The target was a polyketide cyclase / dehydrase and lipid transport protein from Marinilabiliaceae.

Target sequence: MTRFESEIKDVNQPASAIYQVLSNFDNFDHLLPEDKISNWQSFGDSCRFEVVGLGQFGLKIVNKDADKMVKYTADGSVPFNFFLWVQLKEIDSSTTKIKVTLDADLNPMLKMVASGPLKKFVGLLAEAIASHTY

Starting minibinder: DDDEEEEEEERRRRRRLRRYYKKLQEILELLKKMGDKDMLASILVTLKAFIALLEEFLEEFEQ

Computed backbone of the complex, before any changes:
């Protein structure tokens, strides 16, 4: 697999606050962009939804380590296998460092076209976690 | 002659790859503009868009 990692980000939250959001898809219900996502279903460790104009997608949690890590993969059919995970390291009671990692099973052609954009996507996800209102 | 044709073919391949790079970059820019809602939830839209575009890419370049 090809690995992409974000920069390490500081989040002004205890690790437990971040972990609680990331480890349960029930916590996403009120955050969804309703003009882009429809038919949202959460089962805690998995979700399914439709993206307007693009079809159905889903994610599932395949590994959790409380306050330290959450790992995801696709829940359903995908053109390539991937794992996406967030590592958390609490520095003090109000600050946590995070890193986002993506492992993707990319053939050489996908590596050529997607490596730059996937690295940026991983970075944007880390920024989204850091900027989220907990 | 053969070297020139190989160089032209490589230029065409690079142009096709650049088109898909640009499309992927445009998806990232749209994520930034969707910022009326929490950016974390908007990541789900972006991820699906990436997967769909990369699936299209595979169909074009591996056939």
């Amino acid at each position: 697999m090809t690995r992409f990692e974000s920069e390490i980000k500081d989040v002004n939250q205890p690790a437990s606050a971040i972990y609680q959001v990331l480890s349960n898809f029930d916590n996403f219900d009120h955050l969804l962009p309703e003009d882009k996502i429809s038919n949202w279903q959460s089962f805690g460790d998995s979700c399914r939804f439709e993206v307007v104009g693009l079809g159905q997608f889903g994610l599932k949690i395949v590994n959790k380590d409380a306050d330290k890590m959450v790992k995801y993969t696709a829940d359903g059919s995908v053109p390539f296998n991937f794992f996406l995970w967030v590592q958390l390291k609490e520095i003090d009671s109000s600050t946590t460092k995070i890193k986002v990692t993506l492992d993707a099973d990319l053939n050489p052609m996908l590596k050529m076209v997607a490596s730059g954009p996937l690295k940026k996507f991983v970075g944007l996800l880390a920024e989204a976690i850091a900027s989220h209102t907990y | 002659d053969d070297d020139e044709e190989e160089e032209e073919e490589e230029r065409r391949r690079r142009r096709r790859l650049r088109r898909y790079y640009k499309k992927l970059q445009e998806i990232l820019e749209l994520l930034k503009k969707m910022g009326d809602k929490d950016m974390l939830a908007s990541i789900l839209v972006t991820l699906k868009a990436f997967i769909a575009l990369l699936e299209e890419f595979l169909e074009e370049f591996e056939q």

Every structure here was computed rather than measured, and every effect rests on a prediction model's score for the interface.

## Variant 1

We began with K48Q + L54V, which was far inferior to the starting design by the score. In the binder's second helix, Lys48 had lain against target Val51, Leu54, Gly55 and Phe57 and hydrogen-bonded to the Gln56 backbone. Binder Leu54 had met target Phe80, Leu110 and Ala114. Shorter side chains may have fallen short of both patches, but the variant could not be placed reliably. The starting design remained the parent.

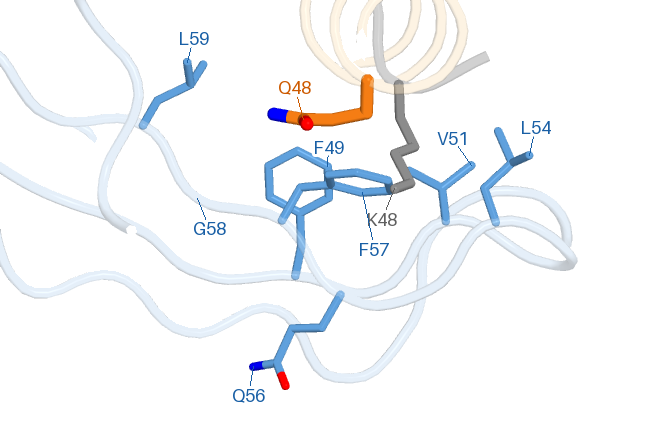
K48Q, with the old side chain gray, the new one orange, and target residues including Val51, Gln56 and Phe57 blue. In every panel, a dashed line is a polar contact in that particular model; only those that persist from model to model count as bonds in the text.

## Variant 2

A49K, alone, was expected to hurt badly. Binder Ala49 had only grazed target Leu54, and with lysine there the model found no convincing complex. So slight an original contact did not explain so large a drop.

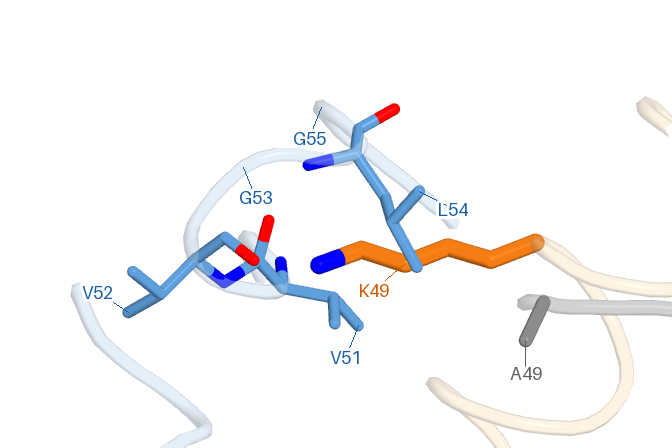
A49K laid onto the parent's pose, beside target Val51 through Gly55.

## Variant 3

The score put D38T + L44W + T46I + F50Y far below the parent. Binder Asp38 had hydrogen-bonded to target His132, Leu44 had rested among target Ile37, Trp40 and Phe49, and binder Thr46 and Phe50 had shared target Phe121. Extra bulk or a buried tyrosine hydroxyl might have disturbed these surfaces, but without a trustworthy structure no single edit could be blamed.

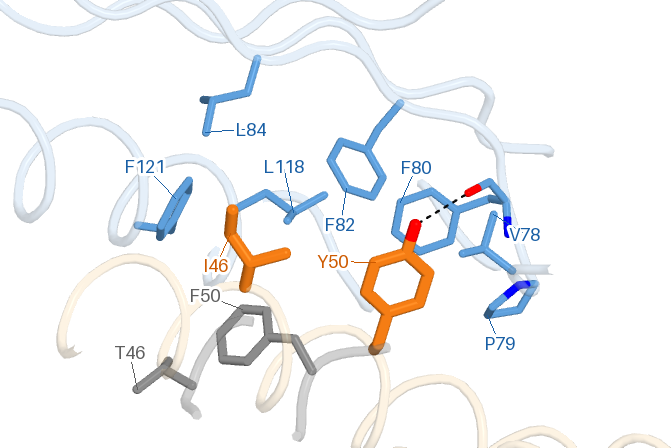
F50Y and T46I, with target residues including Phe80, Leu118 and Phe121.

## Variant 4

L44W + L47V + K48V + F57V came out greatly inferior by the score. Binder Leu47 had reached target Phe57, Leu59 and Phe121, while the binder's own Phe57 had covered target Met109, Leu110 and Val113. The new arrangement was uncertain, though the valines plausibly gave up more hydrophobic coverage than tryptophan could restore.

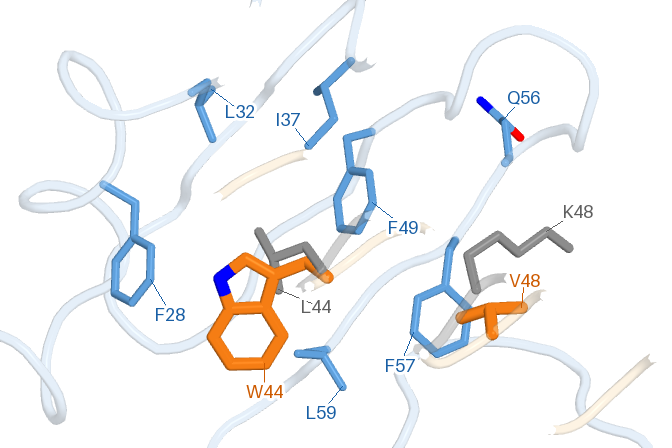
L44W and K48V laid onto the parent's pose, near target Ile37, Phe49 and Phe57.

## Variant 5

Taken by itself, L47V was expected to hurt severely. Leucine's contacts with target Phe57, Leu59 and Phe121 gave way to an unreliable model. Valine is shorter, branches next to the backbone and suits a helix less well, so this position probably needed leucine's reach, its helical preference, or both.

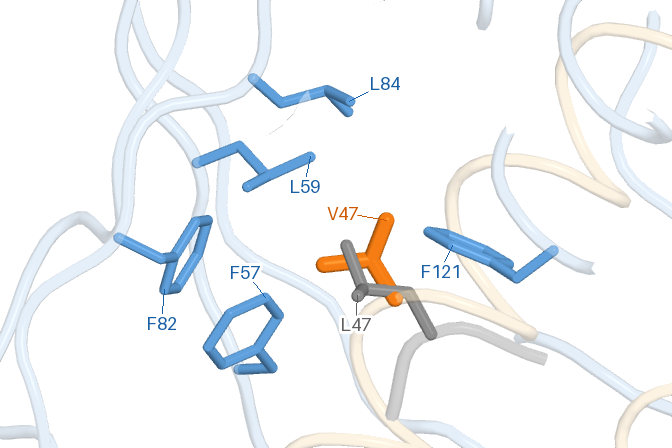
L47V among target Phe57, Leu59, Phe82, Leu84 and Phe121.

## Variant 6

Next came Q25E + L40V + L47I + L58V, far inferior by the score. Binder Gln25 had hydrogen-bonded to target Lys120, Leu40 had touched target Phe28 and His132, and Leu58 had met target Pro79 and Leu110. No dependable complex emerged. Swapping leucines for beta-branched residues may have spoiled both fit and helix stability, although the effects were not separated.

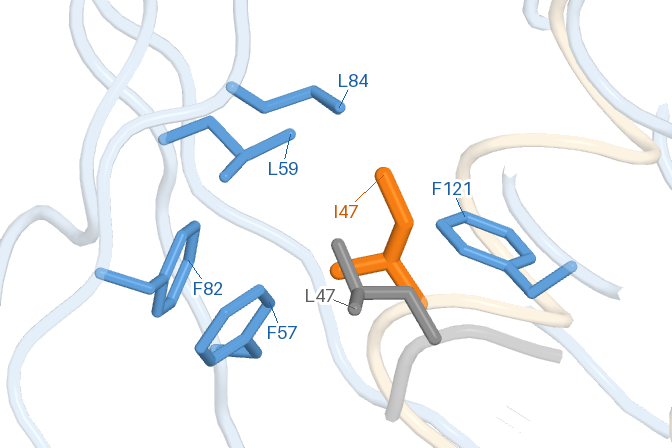
L47I with target Phe57, Leu59, Phe82, Leu84 and Phe121.

## Variant 7

L30E was expected to help, and this variant became the parent. Position 30, in the binder's first helix, made no lasting target contact before or after, so the interface offered no explanation. Perhaps glutamate suited a solvent-facing site better than an oily leucine did.

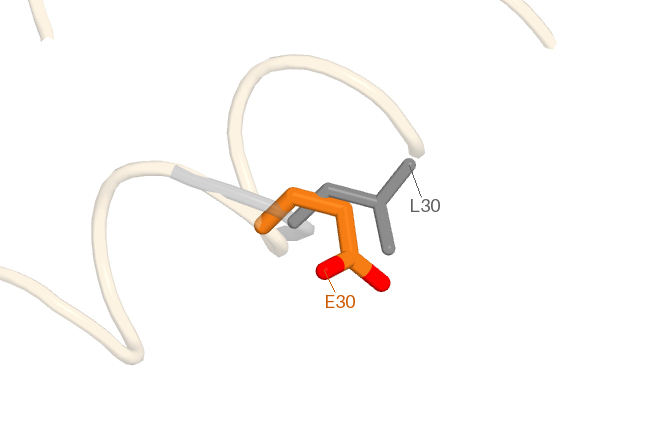
L30E, with no target residue near enough to draw.

## Variant 8

On that new parent, L40Y + A41T + I43T + L58E was expected to hurt greatly. Binder Ala41 had sat against target Leu31 and Leu32, and Ile43 against target Phe121 and Leu125. Every edit put a polar group on a largely hydrophobic contact surface. The cost of stripping water from such groups might explain why no clear binding geometry appeared.

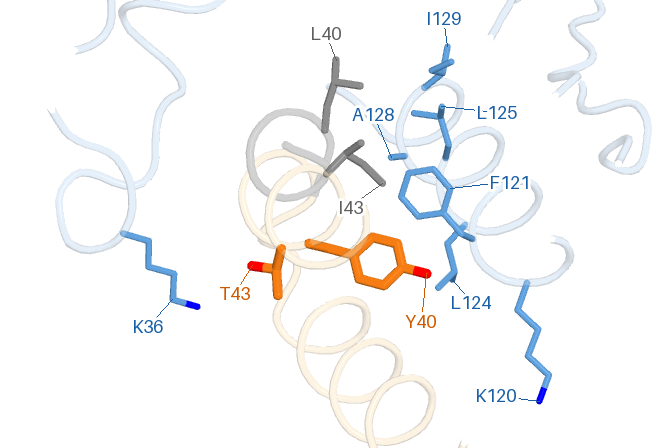
L40Y and I43T laid onto the parent's pose, near target Phe121, Leu125 and Ala128.

## Variant 9

With L28I + L54Q + F57Y + L58A, the design was much inferior by the score. Binder Leu54, Phe57 and Leu58 had together surrounded target Leu110. Making that cluster smaller and more polar could have loosened it, but the model could not settle on a placement, and the edit in the first helix may also have contributed.

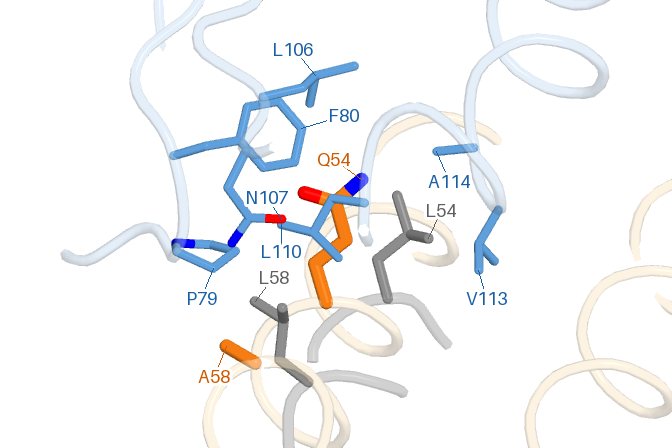
L54Q and L58A, with target residues including Pro79, Phe80 and Leu110.

## Variant 10

The single edit L28V was expected to hurt substantially. From the first helix, binder Leu28 had spanned target Pro117, Lys120, Phe121 and Leu124. The valine version yielded no credible complex. As at position 47, being hydrophobic seemed insufficient without the length and shape to match.

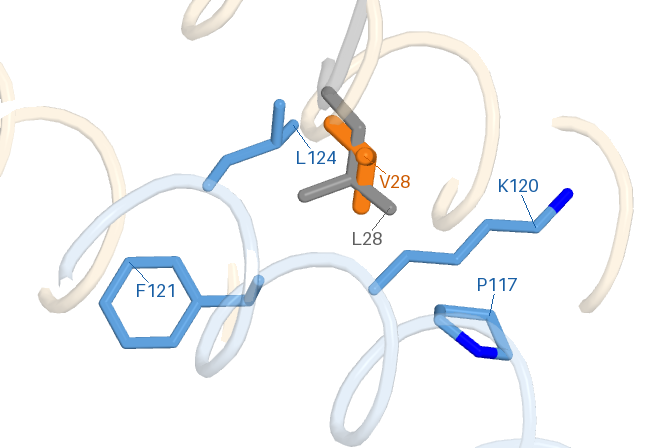
L28V facing target Pro117, Lys120, Phe121 and Leu124.

## Variant 11

D38H + L47M + L54F + F57W proved far inferior by the score. Yet binder His38 gained a hydrogen bond to the backbone of target Leu31, Met47 added target Phe82 and Leu84, and Phe54 added target Leu118, while binder Trp57 kept the old partners. Elsewhere, binder Gln25 lost its bond to target Lys120, and binder Leu28 and Met39 left target Leu124. Larger side chains may have bought local contacts at the expense of the overall fit.

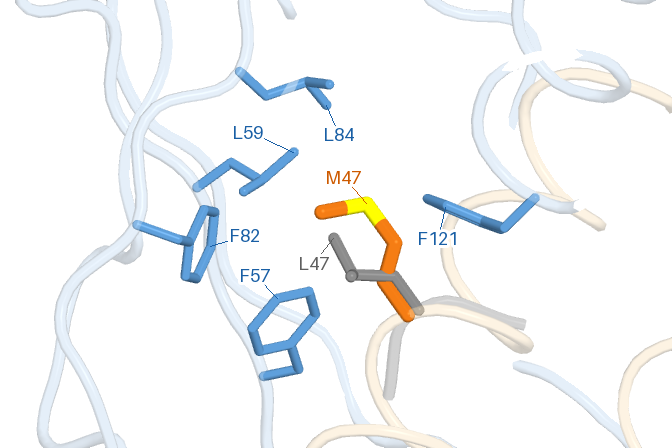
L47M beside target Phe57, Leu59, Phe82, Leu84 and Phe121.

## Variant 12

A49K + I51L was superior by the score, and both edits were carried forward. Binder Lys49 now leaned on target Leu54. At binder position 51, leucine kept target Phe57 and Pro79 and traded Val78 for Phe80 and Phe82, rings well suited to an aliphatic partner. Recall that A49K alone had fared badly. Leucine may have made the difference, but this parent also carried L30E, so its role was not isolated.

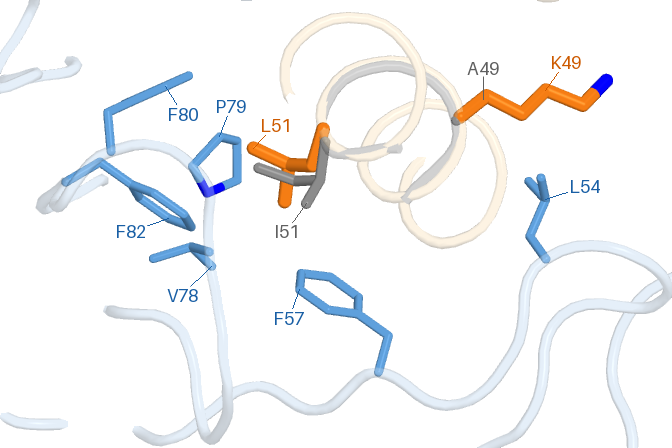
I51L and A49K, with target residues including Leu54, Phe57, Phe80 and Phe82.

## Variant 13

L24N was expected to hurt a great deal. Binder Leu24 had covered target Val113, Ala114 and Pro117, whereas asparagine retained only Pro117. Binder Leu17, Leu28 and Phe50 also lost contacts, with target Met112, Phe121 and Leu118 respectively. A short polar amide apparently suited this nonpolar surface poorly and loosened the packing around it.

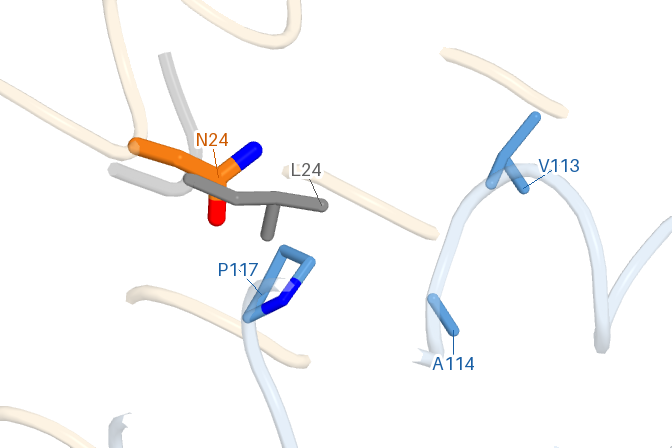
L24N opposite target Val113, Ala114 and Pro117.

## Variant 14

The combination Q25M + L47F + F50I + E55Q was expected to help, and it replaced the parent. Binder Met25 settled against target Pro117 and Lys120, which glutamine had by then only brushed. Binder Phe47 kept target Phe57 and Phe121 and added Phe82. Binder position 50 shifted from target Pro117 and Leu118 to Phe121, and Gln55 stayed on target Pro79. Seating a ring among aromatic neighbours was an appealing explanation, but the credit belonged to the whole set.

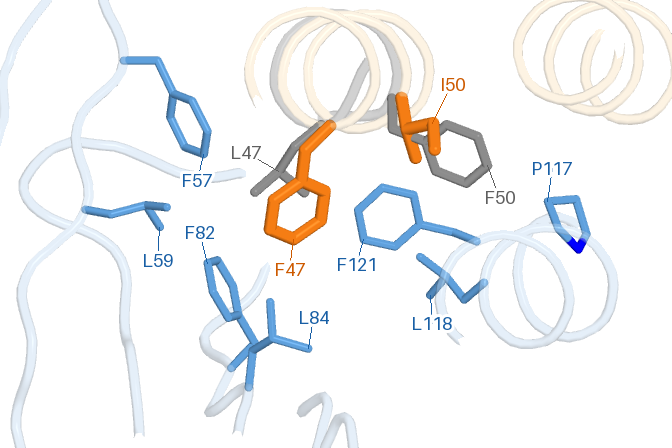
L47F and F50I, with target residues including Phe57, Phe82 and Phe121.

## Variant 15

A41M + I43A left the score about level and was not kept. Binder Met41 reached target Phe28, Pro33 and Trp40, where alanine had met Leu31. Meanwhile, trimming binder Ile43 surrendered most of its packing with target Phe121, Leu125 and Ala128. Gain and loss may have cancelled.

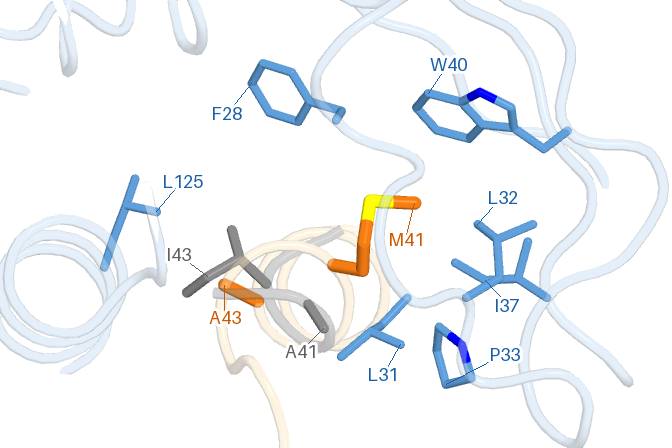
A41M and I43A, with target residues including Phe28, Pro33, Trp40 and Leu125.

## Variant 16

For L24M + L58M, little change was expected, and the parent stayed. Binder Met24 preserved the contacts with target Val113 and Pro117. Binder Met58 held target Leu110 but released Pro79, and binder Ile50 lost target Phe121. Unlike asparagine, methionine probably supplied the nonpolar surface that position 24 needed.

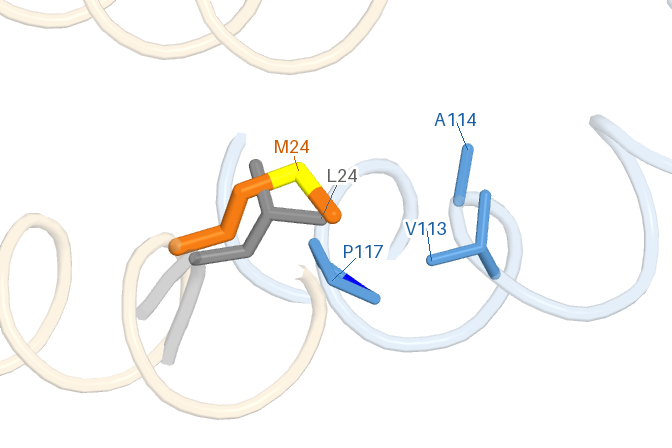
L24M next to target Val113, Ala114 and Pro117.

## Variant 17

By the score, L17W + E29R + F47S + A52S was far inferior. Binder Leu17 had touched target Met112 and Val113, and Glu29 had formed a salt bridge with target Lys120. Arginine would put like charges together there, while serine at 47 would vacate the aromatic cluster. Either could have mattered, but the predicted placement was too uncertain to tell.

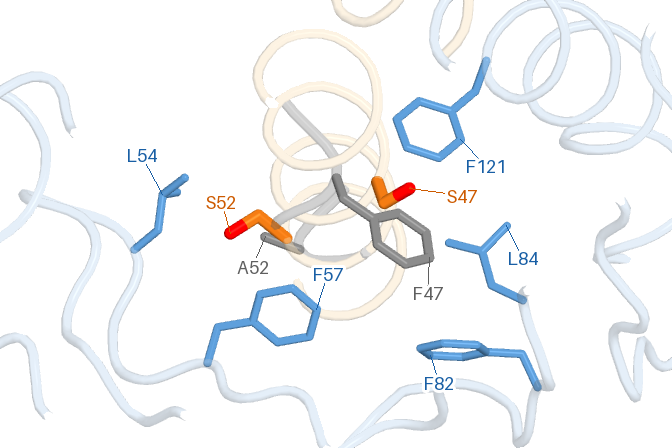
F47S and A52S laid onto the parent's pose, near target Leu54, Phe57, Phe82 and Phe121.

## Variant 18

M25I + F61W roughly tied with the parent and was set aside. Binder Ile25 merely skimmed target Pro117, where methionine had engaged both Pro117 and Lys120. Binder Trp61 met target Met109, just as phenylalanine had, so the larger ring found no new partner.

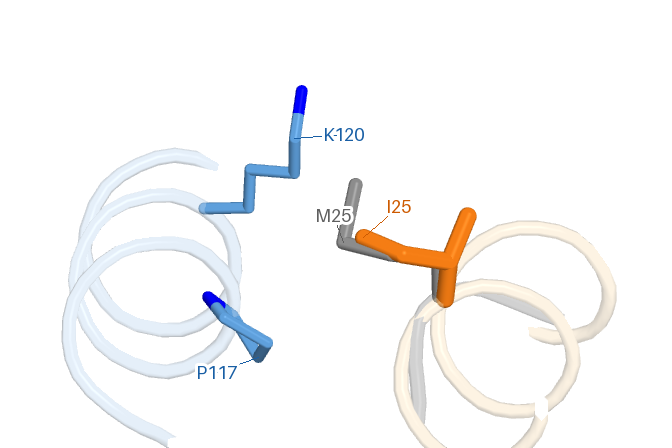
M25I with target Pro117 and Lys120.

## What the target wants

The best design was variant 14, far superior to the start by the score, carrying Q25M + L30E + L47F + A49K + F50I + I51L + E55Q.

Final sequence: DDDEEEEEEERRRRRRLRRYYKKLMEILEELKKMGDKDMLASILVTFKKILALLQEFLEEFEQ

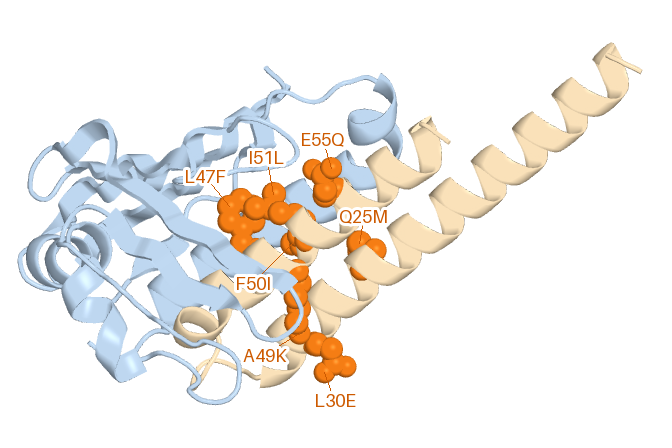
The whole final complex, with the target pale blue, the binder pale orange, and side chains changed from the start as orange spheres.

The predictions favored a broad hydrophobic face built from both binder helices. In the second, they favored Phe47 among target Phe57, Phe82 and Phe121, with Leu51 nearby, although both arrived alongside other edits. The best design also retained binder Leu44 against target Trp40 and Phe49, Lys48 bonded to the target Gln56 backbone, and binder Leu54, Phe57 and Leu58 over the target surface around Leu110.

In the first helix, the predictions favored leucine at 28 and leucine or methionine at 24, both facing target Pro117. Binder Glu29 complemented target Lys120, and glutamate was preferred to leucine at position 30, off the interface.

The clearest things to avoid, each tested alone, were valine at binder positions 28 or 47 and asparagine at 24. Lysine at 49 depended on its context. More tentatively, the predictions disfavored making the hydrophobic face polar or enlarging several of its central side chains at once, even when that created new contacts.